Reading a nanobody interface with ribosomal protein bL17

The target is bacterial large ribosomal subunit protein bL17: MYHYKLGRRKDHREAMLRNLVTSLLKEGKIITTEARGKSAKAVAEKLITLAKNDTLHNRRQALAYLYEENVVRKLFKEIGPKYADRPGGYTRIVKIGPRRGDGAMMVLVELL

The starting binder is a 121-residue nanobody: QVQLVESGGGLVQPGGSLRLSCAASGIIFDISVAGWYRQAPGKQRELVARSITGQTPEYADSVKGRFTISRDNDKSTVYLQMNSLKPEDTAVYYCNILAPLLGEDGERSSWGQGTQVTVSS

Modelled complex:
């Protein structure tokens, strides 16, 4: 029963993370909470590294995670190649400030 | 729904000035990344100036000292004051704002329709 409630919260957080990563790769930048931003940065960088090698297997892995096929195409055709010679660090996080209401620290995450 | 309305473009002589405005609705403007981009025919869109809440503004080298980005949070509007205009500044200027949505969880990067700036005799 407690695990069931936590599982539902985990599913909601995972869906939100997938949306954030899809948006980051689609638009090149997102604004979110600092914790979500760090998670989105980590996942996006793994997907960019995956996309340096354009294979059917790797495209299927990205399609299973990202919500939009056009973002997967962009990832493999534009984003991966852009960073082919970069050894890492494809994104940055910039602190913006606390949002009204709960005071959560908001960050910009953007592709370099 | 997010809407961005750009204005202030036009035809101006070299050395002249223009002030571009981009009024936003549907977003939490005071937590935002707002920027002006420009695109000349046959060229890629380039960043001109960027205002990140809580940060010092960023400028392209070609416009430093001549252009100033500013905000009016009460009007949810970002401005670009363009002074000492040169023919090379001729382009369509676009506003881009990334911000959390008003009244819901989420954020959006939105573009204006563009406003033409032409600098010629």

The site centers on target strand residues K29 to T33, R92 to R99, M106, L108 and E110, with helical M16, L20, E27 and R36 and loop residue R100 alongside. Numbering is sequential along each chain, not an antibody scheme. All structures and binding changes here are computed predictions, not laboratory measurements. Substitutions are always in the binder, and each variant is compared with the parent sequence, the best design so far.

1. What does P100A + E107S do in CDR3, where both original residues rest against target I31? Result: Predicted binding is stronger, and this variant becomes the parent sequence. A100 makes no steady contact, while S107 keeps the packing and hydrogen-bonds to the backbone of target I31. A small hydroxyl side chain may suit this strand edge, though either substitution could be responsible.

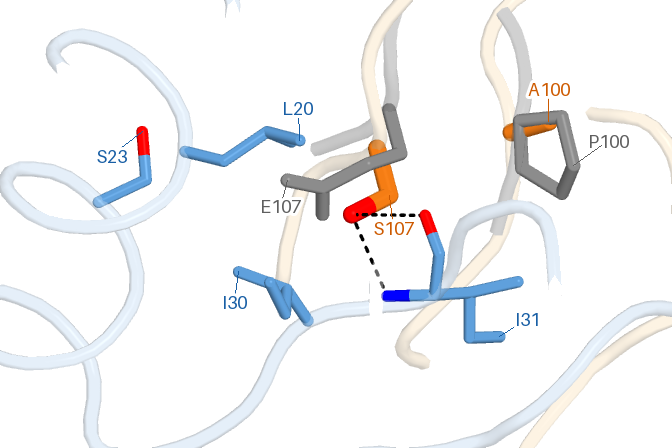
E107S and P100A near target L20, S23, I30 and I31, with old side chains gray, new ones orange and target residues blue. Each close-up shows one of several predicted models, with close polar atoms joined by dashes; the text follows the consensus of the predictions, so the two can differ.

2. Binder I31 in CDR1 packs against target I96 and M106, and S107 bonds to the backbone of target I31. How does I31F + S107L fare? Result: Computed binding goes down sharply, and the model cannot place the binder reliably. Leucine has no hydroxyl and phenylalanine may crowd the patch, but no contacts are available to confirm either idea.

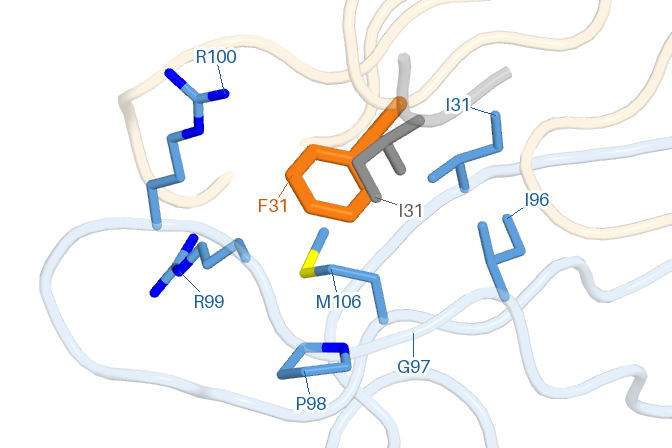
I31F beside target I31, I96 to R100 and M106.

3. In CDR3, A99 grazes target I31, and S109 grazes target E27 and K29. What follows from A99G + S109R? Result: The variant is predicted to bind much worse. R109 forms a salt bridge with target E27 but sits near positive K29, which loses its hydrogen bond to binder N96. Repulsion may offset the new bridge, and glycine may loosen the loop.

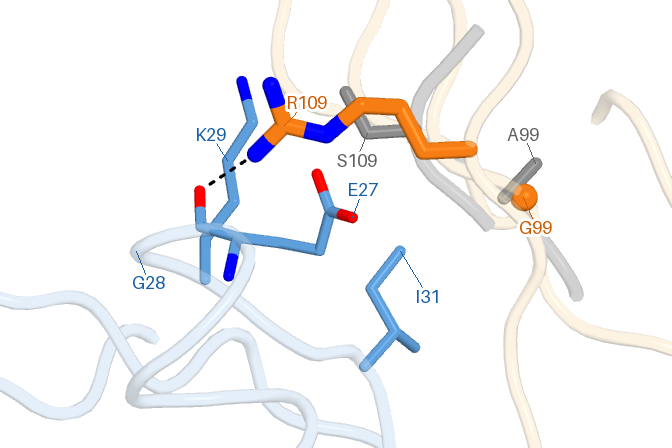
S109R and A99G with target E27, G28, K29 and I31.

4. V33 in CDR1 contacts target L108, while R50 in CDR2 pairs with target E110 close to positive R92. What happens with V33I + R50W? Result: Predicted binding is far weaker, with no dependable pose. Tryptophan cannot keep the salt bridge and both substitutions add bulk, so either could be the cause.

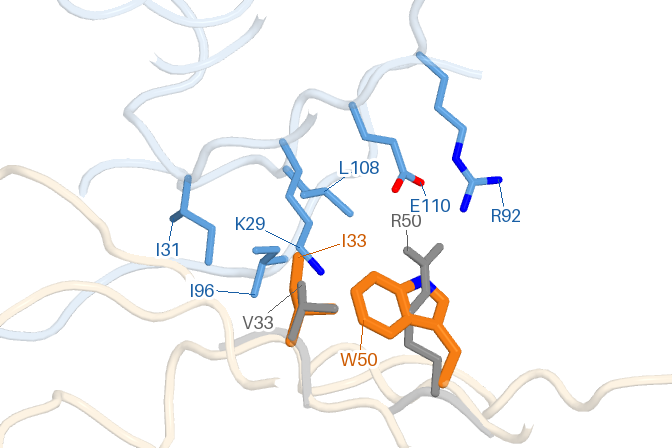
R50W and V33I overlaid on the parent's pose, near target K29, I31, R92, I96, L108 and E110.

5. I52 in CDR2 lightly touches target I96 and L108, and S107 holds the backbone of target I31. How does I52Y + S107H compare? Result: It is expected to reduce affinity greatly. Y52 hydrogen-bonds to target R92 and packs on V94 and L108, but H107 shifts to target I30 and gives up the backbone bond. That loss may outweigh the added contacts.

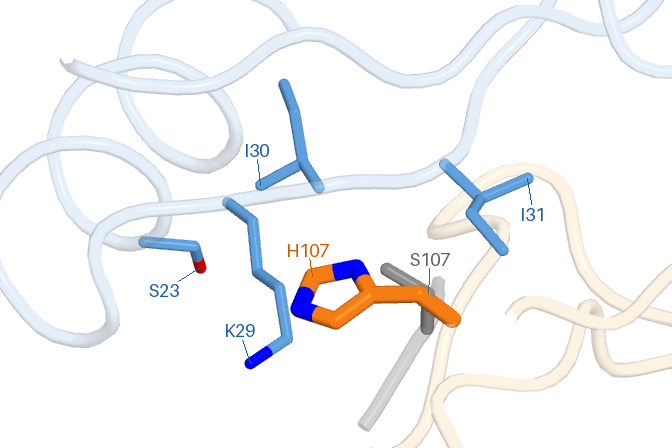
S107H with target S23, K29, I30 and I31.

6. N96 in CDR3 hydrogen-bonds to target K29, and S109 only brushes target E27 and K29. What is the effect of N96Y + S109L? Result: Computed binding goes up substantially, and both substitutions enter the parent sequence. Y96 packs against target K29, and L109 against E27 and K29, probably covering the nonpolar stems of these charged side chains. Binder E104 and D105 also gain backbone hydrogen bonds to target R99 and T32 respectively, and binder I52 settles against target I96.

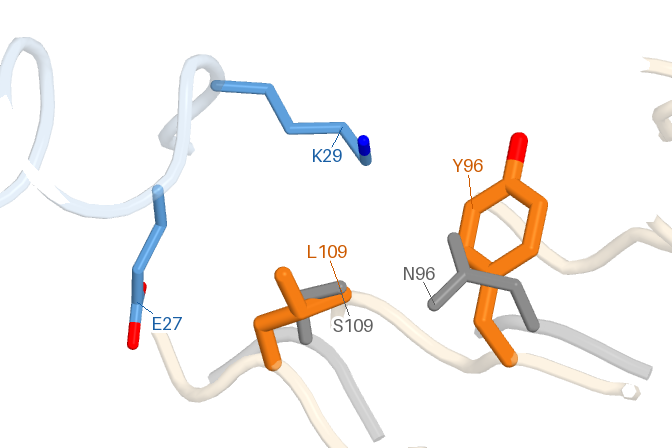
S109L and N96Y beside target E27 and K29.

7. V33 meets target L108, and L98 in CDR3 lies across target K29, I30 and I31. What does V33L + L98F change? Result: The variant is predicted to bind far worse. Both new residues keep the same partners, yet the backbone bonds of binder E104 and D105 disappear, as does the salt bridge from D105 to target R99. Extra bulk may displace CDR3.

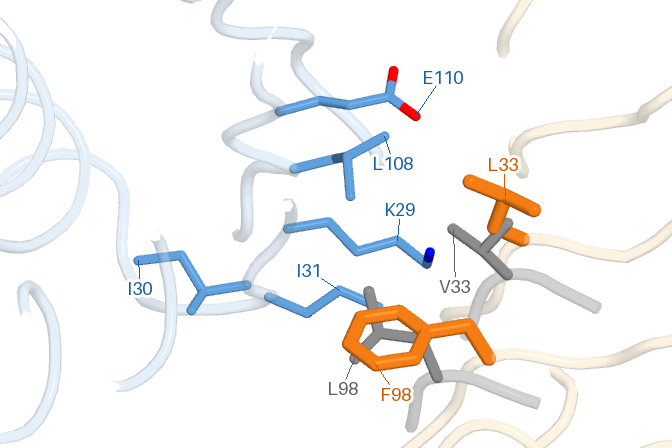
L98F and V33L with target K29, I30, I31, L108 and E110.

8. Y96 packs on target K29, while G106 in CDR3 skims target L20 and I31. Where does Y96R + G106R lead? Result: Predicted binding is much weaker. R96 and binder R50 now both lie near target K29, binder L109 loses its packing there, and R106 makes little contact. Positive charge gathering around the lysine is a likely cause.

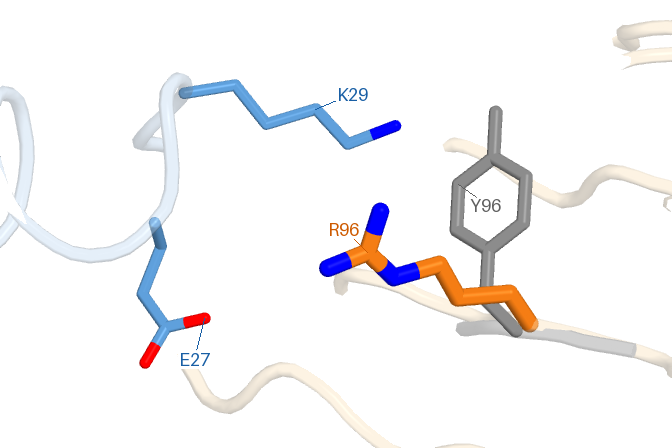
Y96R near target E27 and K29.

9. Binder I31 now contacts target I31, I96, R99 and M106, and Q55 in CDR2 hydrogen-bonds to the backbone of target K95. How does I31L + Q55R perform? Result: It is inferior by the score. L31 trades target I31 and M106 for G97, while R55 packs on target V94 without the backbone bond. Leucine's different branching may fit less well, but the two effects are not separated.

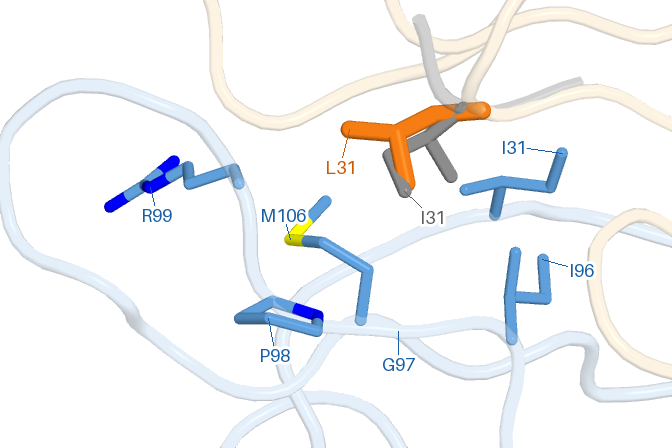
I31L among target I31, I96 to R99 and M106.

10. L98 covers target K29 to I31. D105 in CDR3 forms salt bridges with target R36 and R99, packs on T33 and R36, and makes a backbone bond to T32. What comes of L98R + D105W? Result: Computed binding falls steeply, and the binder's position becomes uncertain. The pair puts a charge on a largely nonpolar surface and removes the acid serving two arginines, both plausible costs.

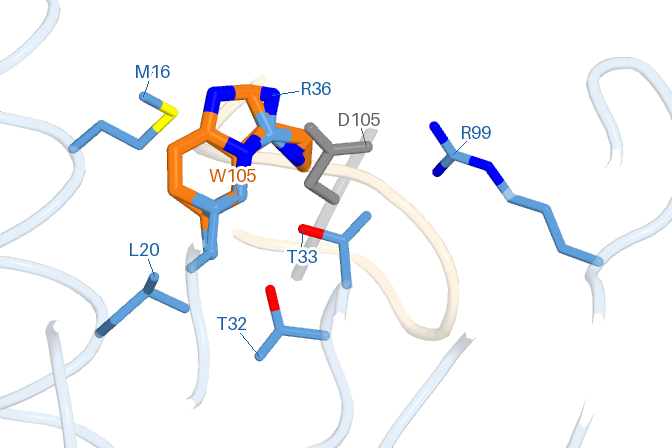
D105W with target M16, L20, T32, T33, R36 and R99.

11. With L98 on that same target strand and D105 bridging target R36 and R99, what about L98W + D105W? Result: This too is expected to reduce affinity greatly, again without a reliable pose. Arginine at 98 therefore cannot explain both outcomes. The shared D105W is a suspect, although tryptophan may also be too large at 98.

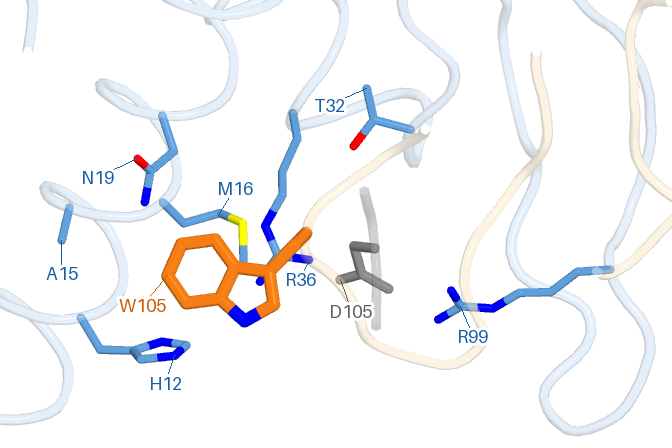
D105W overlaid on the parent's pose, near target H12, A15, M16, N19, T32, R36 and R99.

12. Q55 bonds to the backbone of target K95, and E104 in CDR3 makes a backbone bond with target R99. What does Q55R + E104D do? Result: It is expected to enhance affinity and becomes the parent sequence. R55 keeps the bond and adds packing on target V94, D104 only grazes target M16 and R99, and binder D30 gains a salt bridge to target R100. Arginine's long stem may help, but Q55R also appears in variant 9, so its value may depend on the accompanying substitution.

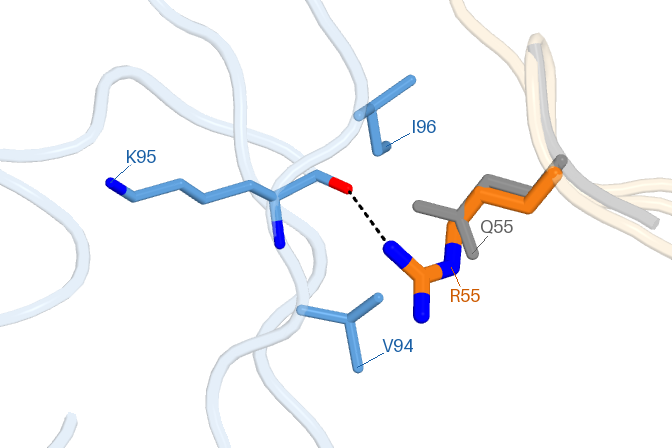
Q55R alongside target V94, K95 and I96.

13. L98 still spans target K29 to I31, and D105 still pairs with target R36 and R99. How does L98F + D105I fare? Result: Predicted binding is far weaker. F98 additionally reaches target L108, but I105 has no steady partner. Binder I31 and S107 stop packing on target I31, and Y96 leaves target K29. The missing acid, the larger ring or both may unseat the loop.

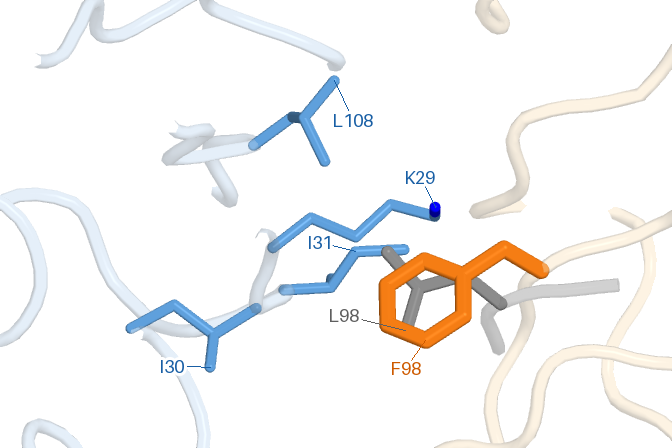
L98F with target K29, I30, I31 and L108.

14. R50 pairs with target E110 near R92, and I52 packs on target I96. What is the outcome of R50Q + I52L? Result: The variant is predicted to bind worse. Q50 hydrogen-bonds to target K29 and E110, but the salt bridge is gone and binder E58 lies near negative E110. Neither L52 nor binder T53 packs on target I96. Relief from repulsion with R92 apparently does not repay these losses.

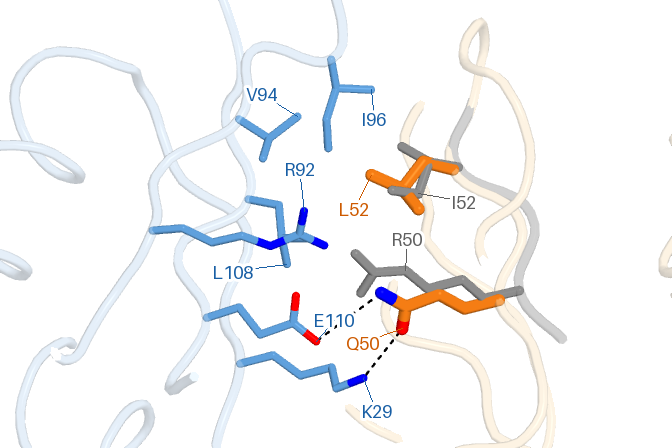
R50Q and I52L near target K29, R92, V94, I96, L108 and E110.

15. R55 engages target V94 and the K95 backbone, while L109 covers target E27 and K29. What follows from R55P + L109Y? Result: Computed binding goes down a long way. P55 makes only glancing contact, and Y109 keeps target E27 but loses K29. Proline cannot donate a hydrogen bond, and tyrosine may fit less snugly than leucine.

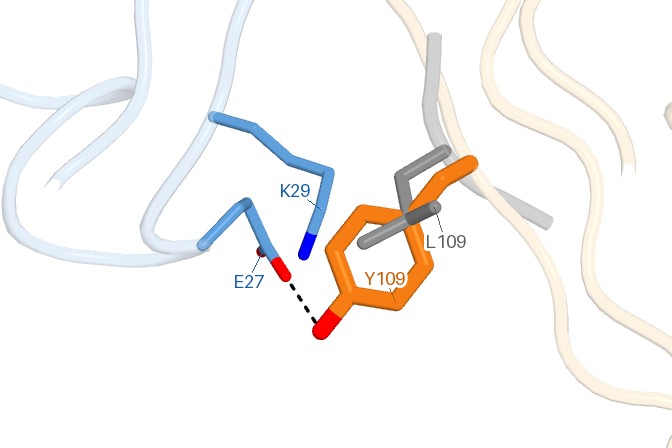
L109Y beside target E27 and K29.

16. D30 in CDR1 forms a salt bridge with target R100, and V33 rests on target L108. How does D30R + V33M compare? Result: Predicted binding is much weaker, and no trustworthy pose emerges. The charge reversal would set arginine against arginine, and methionine may overfill the space that valine occupies.

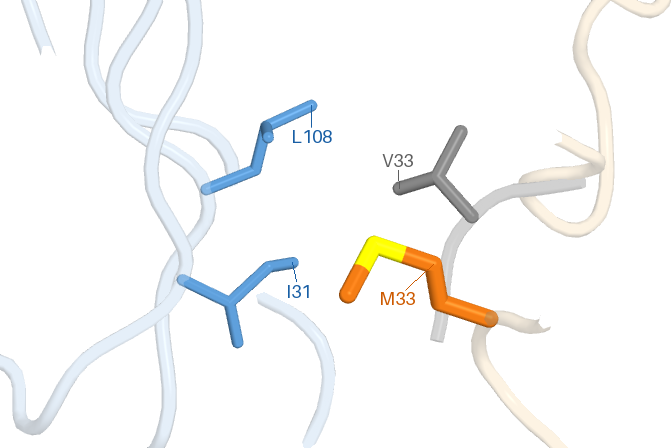
V33M with target I31 and L108.

The best design overall is variant 12, carrying Q55R + N96Y + P100A + E104D + E107S + S109L. It is predicted to bind far better than the start, with a confidently modelled interface.

Its sequence is: QVQLVESGGGLVQPGGSLRLSCAASGIIFDISVAGWYRQAPGKQRELVARSITGRTPEYADSVKGRFTISRDNDKSTVYLQMNSLKPEDTAVYYCYILAALLGDDGSRLSWGQGTQVTVSS

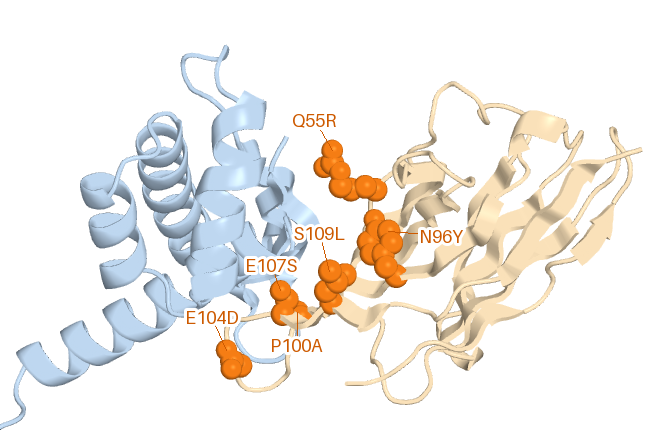
The final complex, with the target pale blue, the binder pale orange and side chains that differ from the start as orange spheres.

Because every variant changes two residues, preferences at single positions remain inferences. The predictions favor compact aliphatic side chains at the center: binder I31, V33, I52 and L98 against target I30, I31, I96, M106 and L108. They favor uncharged packing from binder Y96 and L109 around target K29 and E27, a small hydroxyl at binder 107 for the backbone of target I31, and a long hydrogen-bond donor at binder 55 for target V94 and K95.

Around this center, the predictions favor matched charges: binder D105 with target R36 and R99, binder D30 with target R100, and binder R50 with target E110. They disfavor variants that remove those pairings, bring arginine close to target K29, or enlarge binder residues 33, 98 or 107.